# Editing a minibinder against an Rv3235 family protein

The target is an Rv3235 family protein from Cellulomonadaceae.

Target sequence: MAWAPRPVATAAPEPLTDPGDLARAIVVTAVEVLAGARPLGQLVRWLTPELHEHLADRRAAIGPVAGTVRRASARRATVCRVSDDVAEVTVVVHDGRAVRAAAVRLEVHRRRWRASVLEIY

Starting binder: DRRRRRRARRRRRRIKKFGEIVLRFLLLFLRFFKKAKDDNDEDGRDEKRAIEGFIKVAKRRLKVQLRPVLRNL

Every structure and binding outcome described here is a computational prediction rather than a measurement.

1. After K17V, I21A and R24H, the binder is predicted to hold the target more loosely than the starting design, our first baseline. The old residues, all in helix 1, sit near target R105, and R24 forms a salt bridge with target E88. The variant cannot be placed reliably, perhaps because mostly neutral histidine replaces that arginine and alanine offers R105 less surface.

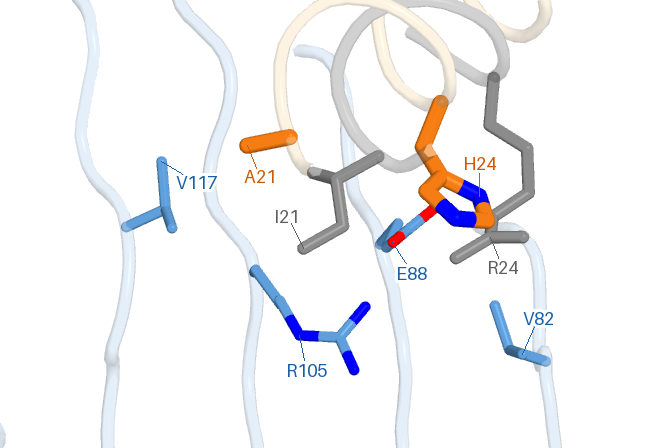
R24H and I21A, with old side chains in gray, new ones in orange, and target V82, E88, R105 and V117 in blue. These views use one predicted model apiece and draw its polar contacts as dashes; the discussion ignores those that don't recur across predictions.

2. After R24Y, F25E, E47R and F54K, the binder is expected to lose affinity relative to the baseline. Both phenylalanines lie against target A103, while E47 in helix 2 pairs with target R76. No clear binding mode emerges, and charges on a nonpolar patch and an arginine facing another arginine are both plausible causes.

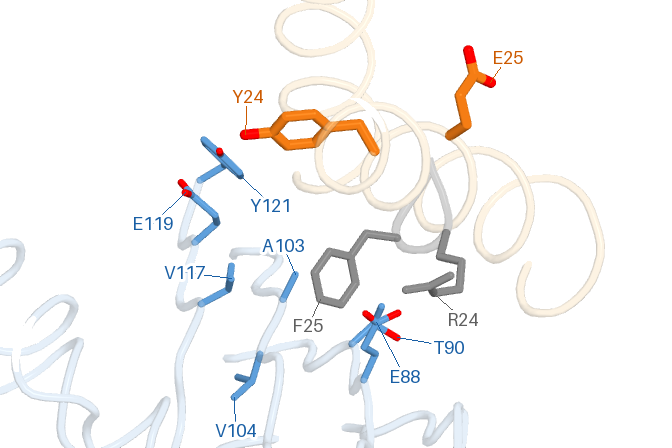
F25E and R24Y, laid onto the baseline's pose near target E88, T90 and A103.

3. Combining F25V, F29W, F32P and F54H produces looser predicted binding than the baseline. The original rings cover the target's strands around T90, V92, A101 and A103, and their replacements have no dependable placement. Proline may also distort helix 1, though its effect is not isolated.

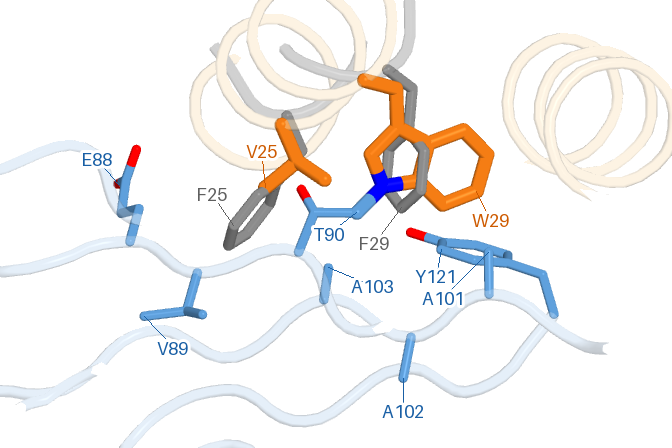
F29W and F25V beside target T90, A101 and A103.

4. Next come D43E and D46E in helix 2. The prediction: enhanced binding. Binder E43 keeps the salt bridge to target R75 and now rests against that residue, while E46 adds its own bridge to R75 and still touches target V99. Glutamate's extra carbon probably helps the charges reach. Although binder I21 loses contact with target R105, this becomes the baseline.

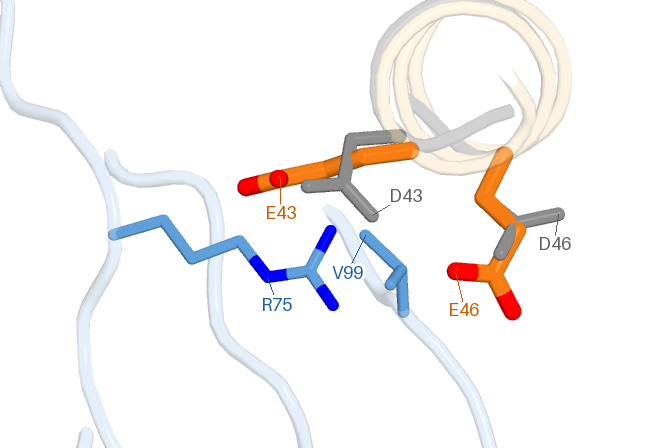
D46E and D43E with target R75 and V99.

5. With F32Q and E46W, predicted binding deteriorates. In the baseline, F32 lies against target R76 and V92, and E46 pairs with target R75. The variant's position is uncertain, but it gives up both a nonpolar ring at 32 and a complementary charge at 46, and either could matter.

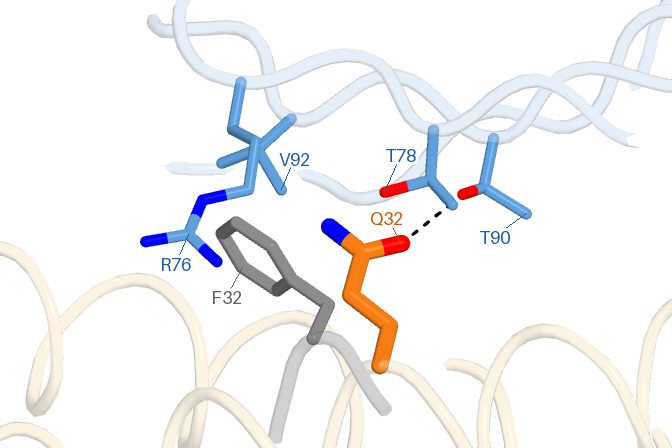
F32Q among target R76, T78, T90 and V92.

6. After K35R, the modelled binder holds on about as tightly as the baseline. Neither side chain at this helix 1 position makes lasting contact with the target, and the charge is unchanged. Binder E43 loses its salt bridge to target R75 at no evident cost. The edit is not kept.

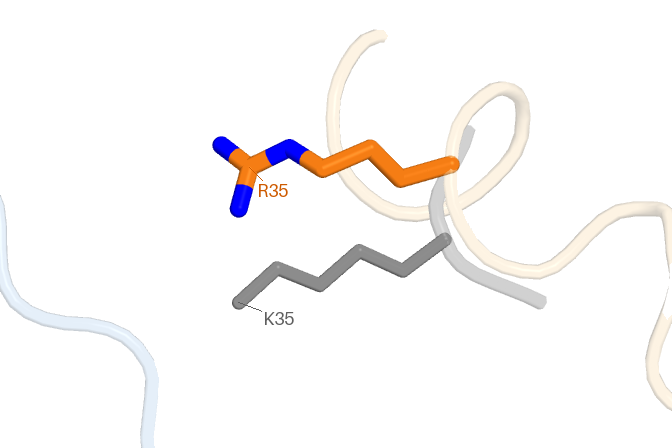
K35R, with the old binder laid onto the new pose and no target residue close enough to draw.

7. After R24Y and I51M, the binder shows a large predicted loss in affinity. R24 pairs with target E88, whereas I51 in helix 2 only grazes target A101. That makes the missing arginine the likelier culprit, but with no trustworthy model of the complex, methionine cannot be cleared.

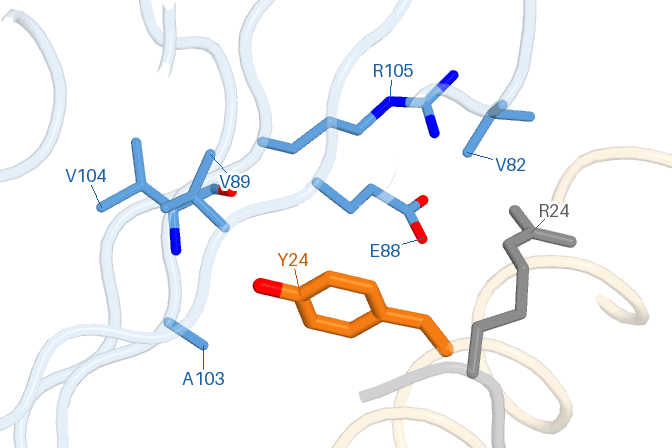
R24Y near target V82, E88 and R105.

8. Compared with the baseline, F25L, L28K and V57T produce equivalent predicted binding. L25 keeps target A103 but lets go of E88 and V104, K28 keeps target C80 but not T90, and T57 still meets target Y121. These positions seem to tolerate some change, though the contacts do not explain why the thinner coverage costs nothing. The baseline stays.

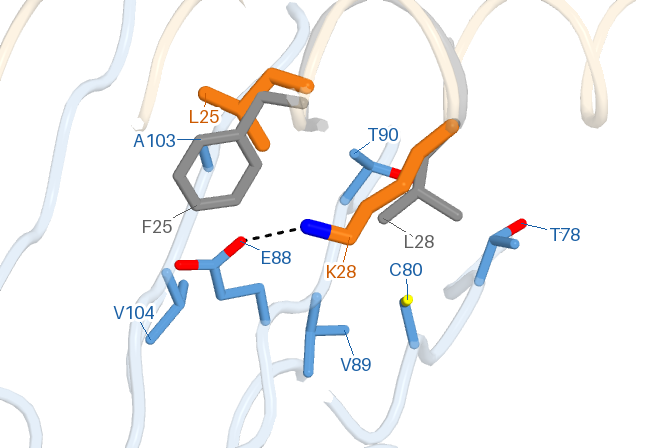
F25L and L28K with target C80, E88, T90 and A103.

9. Now take L28I, E43K, E46D and E47D. The prediction: reduced binding. L28 sits against target C80 and T90, and the three glutamates all pair with target R75. The variant has no settled arrangement on the target. Lysine at 43 may repel R75, and aspartate at 46 undoes an edit from variant 4.

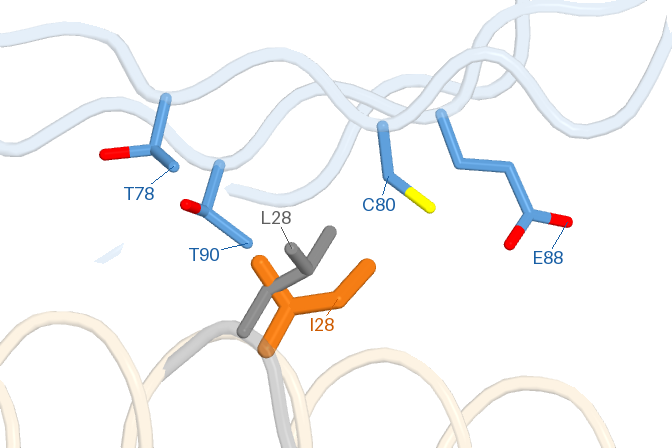
L28I beside target T78, C80, E88 and T90.

10. With F29H, E46S and E47K, computed binding deteriorates sharply. F29 touches target T90 and A101, E46 pairs with target R75, and E47 with both R75 and R76. The new contacts cannot be read reliably, but removing one negative charge and reversing another probably suits these arginines poorly.

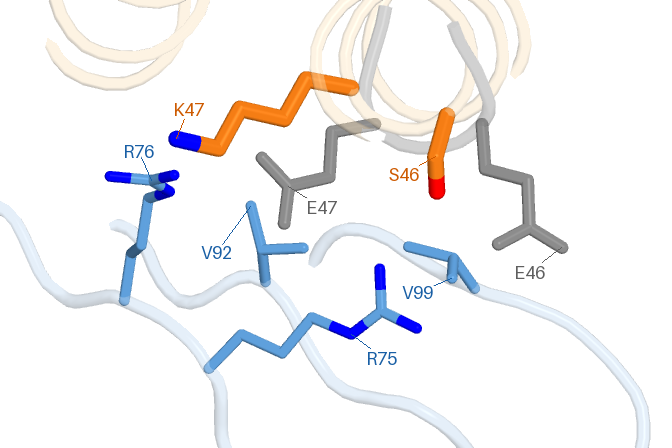
E47K and E46S, laid onto the baseline's pose near target R75, R76, V92 and V99.

11. After L28N, D39E, E47D and R61K, the binder is predicted to hold on more tightly than the baseline. N28 trades leucine's nonpolar contacts for hydrogen bonds to target T90 and the backbone of T78. The other edits preserve salt bridges: E39 in the loop to target R76, D47 to target R75 and R76, and K61 in helix 2 to target E119. The hydrogen bonds may explain the gain, but no edit is isolated. All four enter the baseline.

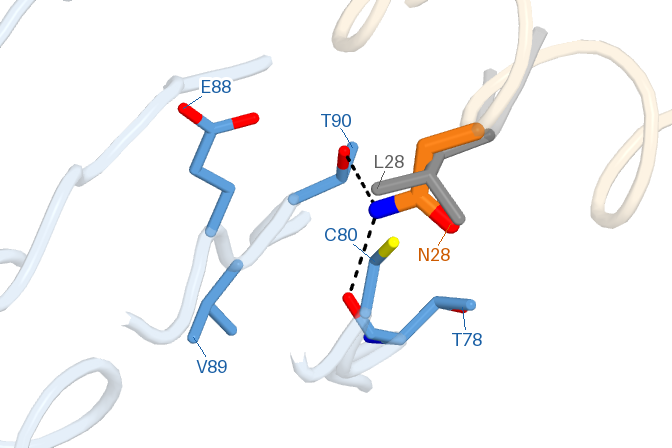
L28N with target T78, C80 and T90.

12. After E46M, the binder is expected to show a large loss in affinity. E46 pairs with target R75 and leans on V99. Methionine could offer similar nonpolar contact but has no charge, and the variant finds no convincing placement. This single edit suggests that the acid is what matters here.

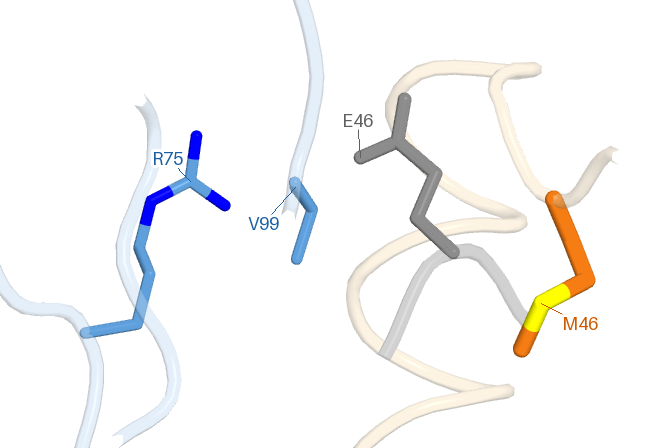
E46M next to target R75 and V99.

13. Together, R24D, R31M and D47M produce much looser predicted binding than the baseline. R24 bridges to target E88 and D47 to target R75 and R76, while R31 in helix 1 only brushes target V79 and C80. The new geometry is uncertain, but an acid facing E88 and a missing acid beside the arginines are both likely penalties.

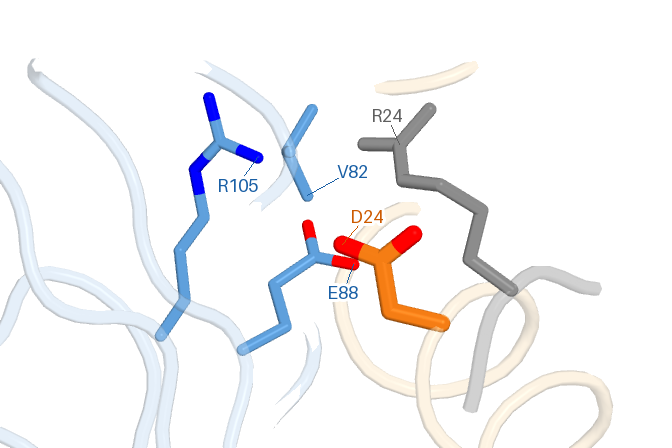
R24D, laid onto the baseline's pose near target V82, E88 and R105.

14. Next is N28Q. The prediction: essentially no change in binding. The longer amide gives up the hydrogen bonds to target T78 and T90, bonds to the backbone of target E88 instead, and rests against C80 and T90. The trade appears even, and the baseline keeps asparagine.

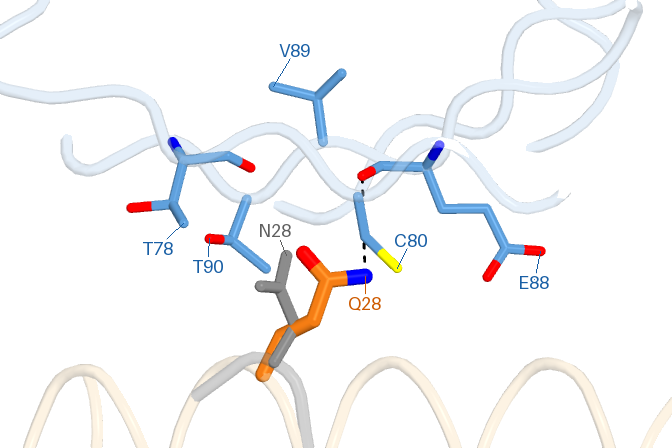
N28Q among target T78, C80, E88 and T90.

15. With A58M, predicted binding improves. Alanine at this helix 2 position scarcely reaches target Y121, whereas methionine lies against both Y121 and E119. Its long, flexible side chain probably fills space that alanine leaves open. The edit joins the baseline.

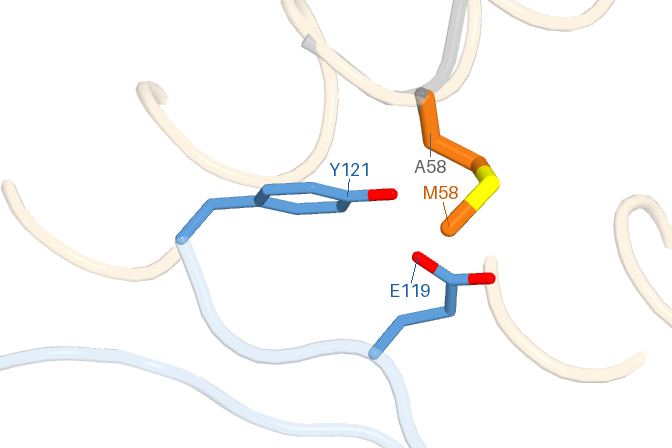
A58M with target E119 and Y121.

16. After K17F, A36V and G44A, the modelled binder holds on about as tightly as the baseline. F17 removes a positive charge near target R105 but makes little contact. V36 in helix 1 meets target R76, which A44 in helix 2 just skims. Binder F29 and F32 gain contacts while N28 loses its hydrogen bonds, so the effects may cancel. The baseline stays.

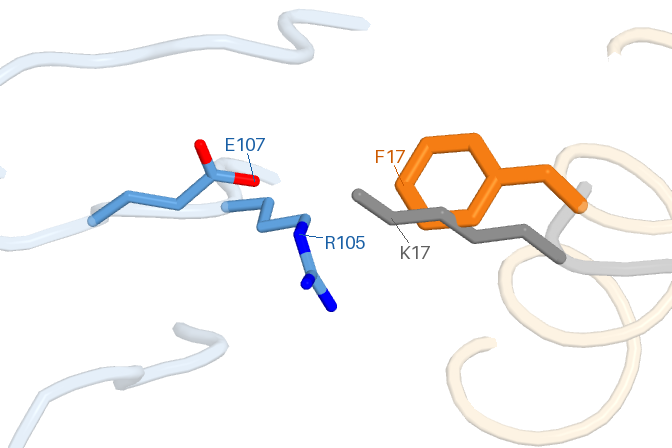
K17F near target R105 and E107.

17. After K17F, F29A and A36V, the binder shows a large predicted gain in affinity and becomes the baseline. F17 now rests on target R105, and V36 on target R76. A29 gives up the ring's contacts with target T90 and A101, while binder F32 gains target A77 and T78, and binder F25 loses target V104 and R105. Less bulk at 29 may let helix 1 settle differently. However, this variant also lacks the G44A of variant 16, so F29A cannot take sole credit.

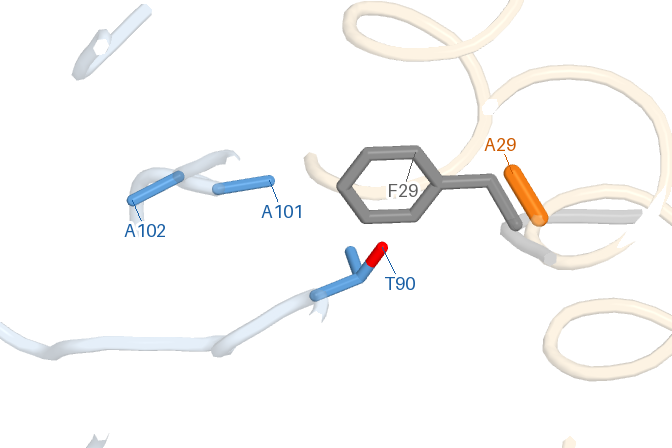
F29A beside target T90, A101 and A102.

18. Compared with the baseline, F25K, N28Q and K61I produce far looser predicted binding. K25 forms a salt bridge with target E119, and Q28 a hydrogen bond with target E88. Yet the old ring's contacts with target E88 and A103 vanish, I61 no longer reaches target Y121, and binder I21 and F54 also lose contacts. The new polar links apparently cannot repay the lost packing, and the edits are dropped.

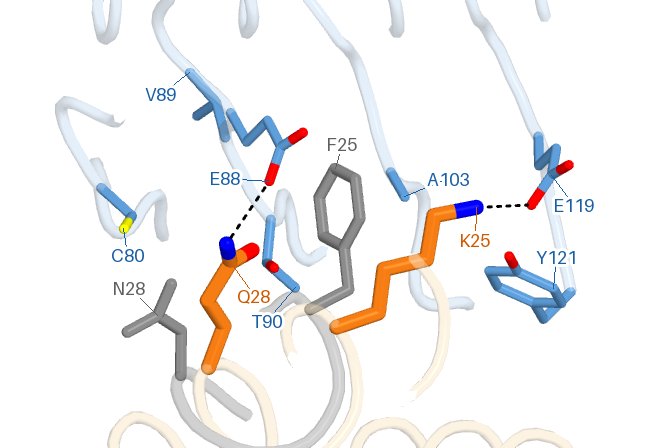
F25K and N28Q with target C80, E88, A103 and E119.

The best design overall is variant 17, predicted to bind far better than the start, with a confidently modelled interface. It carries K17F, L28N, F29A, A36V, D39E, D43E, D46E, E47D, A58M and R61K.

Final binder: DRRRRRRARRRRRRIKFFGEIVLRFLLNALRFFKKVKDENDEEGREDKRAIEGFIKVMKRKLKVQLRPVLRNL

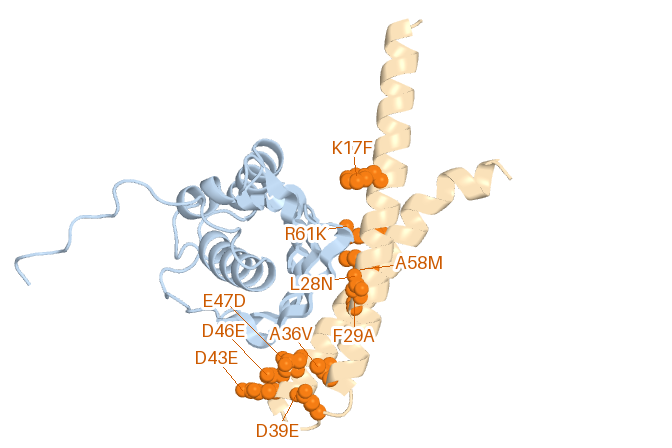
The final complex, with the target in pale blue, the binder in pale orange, and side chains that differ from the start as orange spheres.

So what does this target want from a binder? The predictions favor acidic side chains at binder positions 39, 43, 46 and 47, facing target R75 and R76, with the clearest evidence for glutamate at 46. They also favor keeping arginine at 24 opposite target E88: every variant that replaces it fares worse, though always alongside other edits.

Across the target's strands, the predictions favor nonpolar cover from binder F32, F54 and a hydrophobic residue at 25. Around these sit binder F17 and I21 on target R105, binder V36 on target R76, and binder V57, M58 and K61 on target Y121. Position 28 accepts either amide, and a small residue at 29 works well in the company of F17 and V36. The changes to avoid, by these predictions, are neutralizing or reversing the acids near the target's arginine pair and swapping the central phenylalanines for charged residues, even when a new salt bridge is on offer.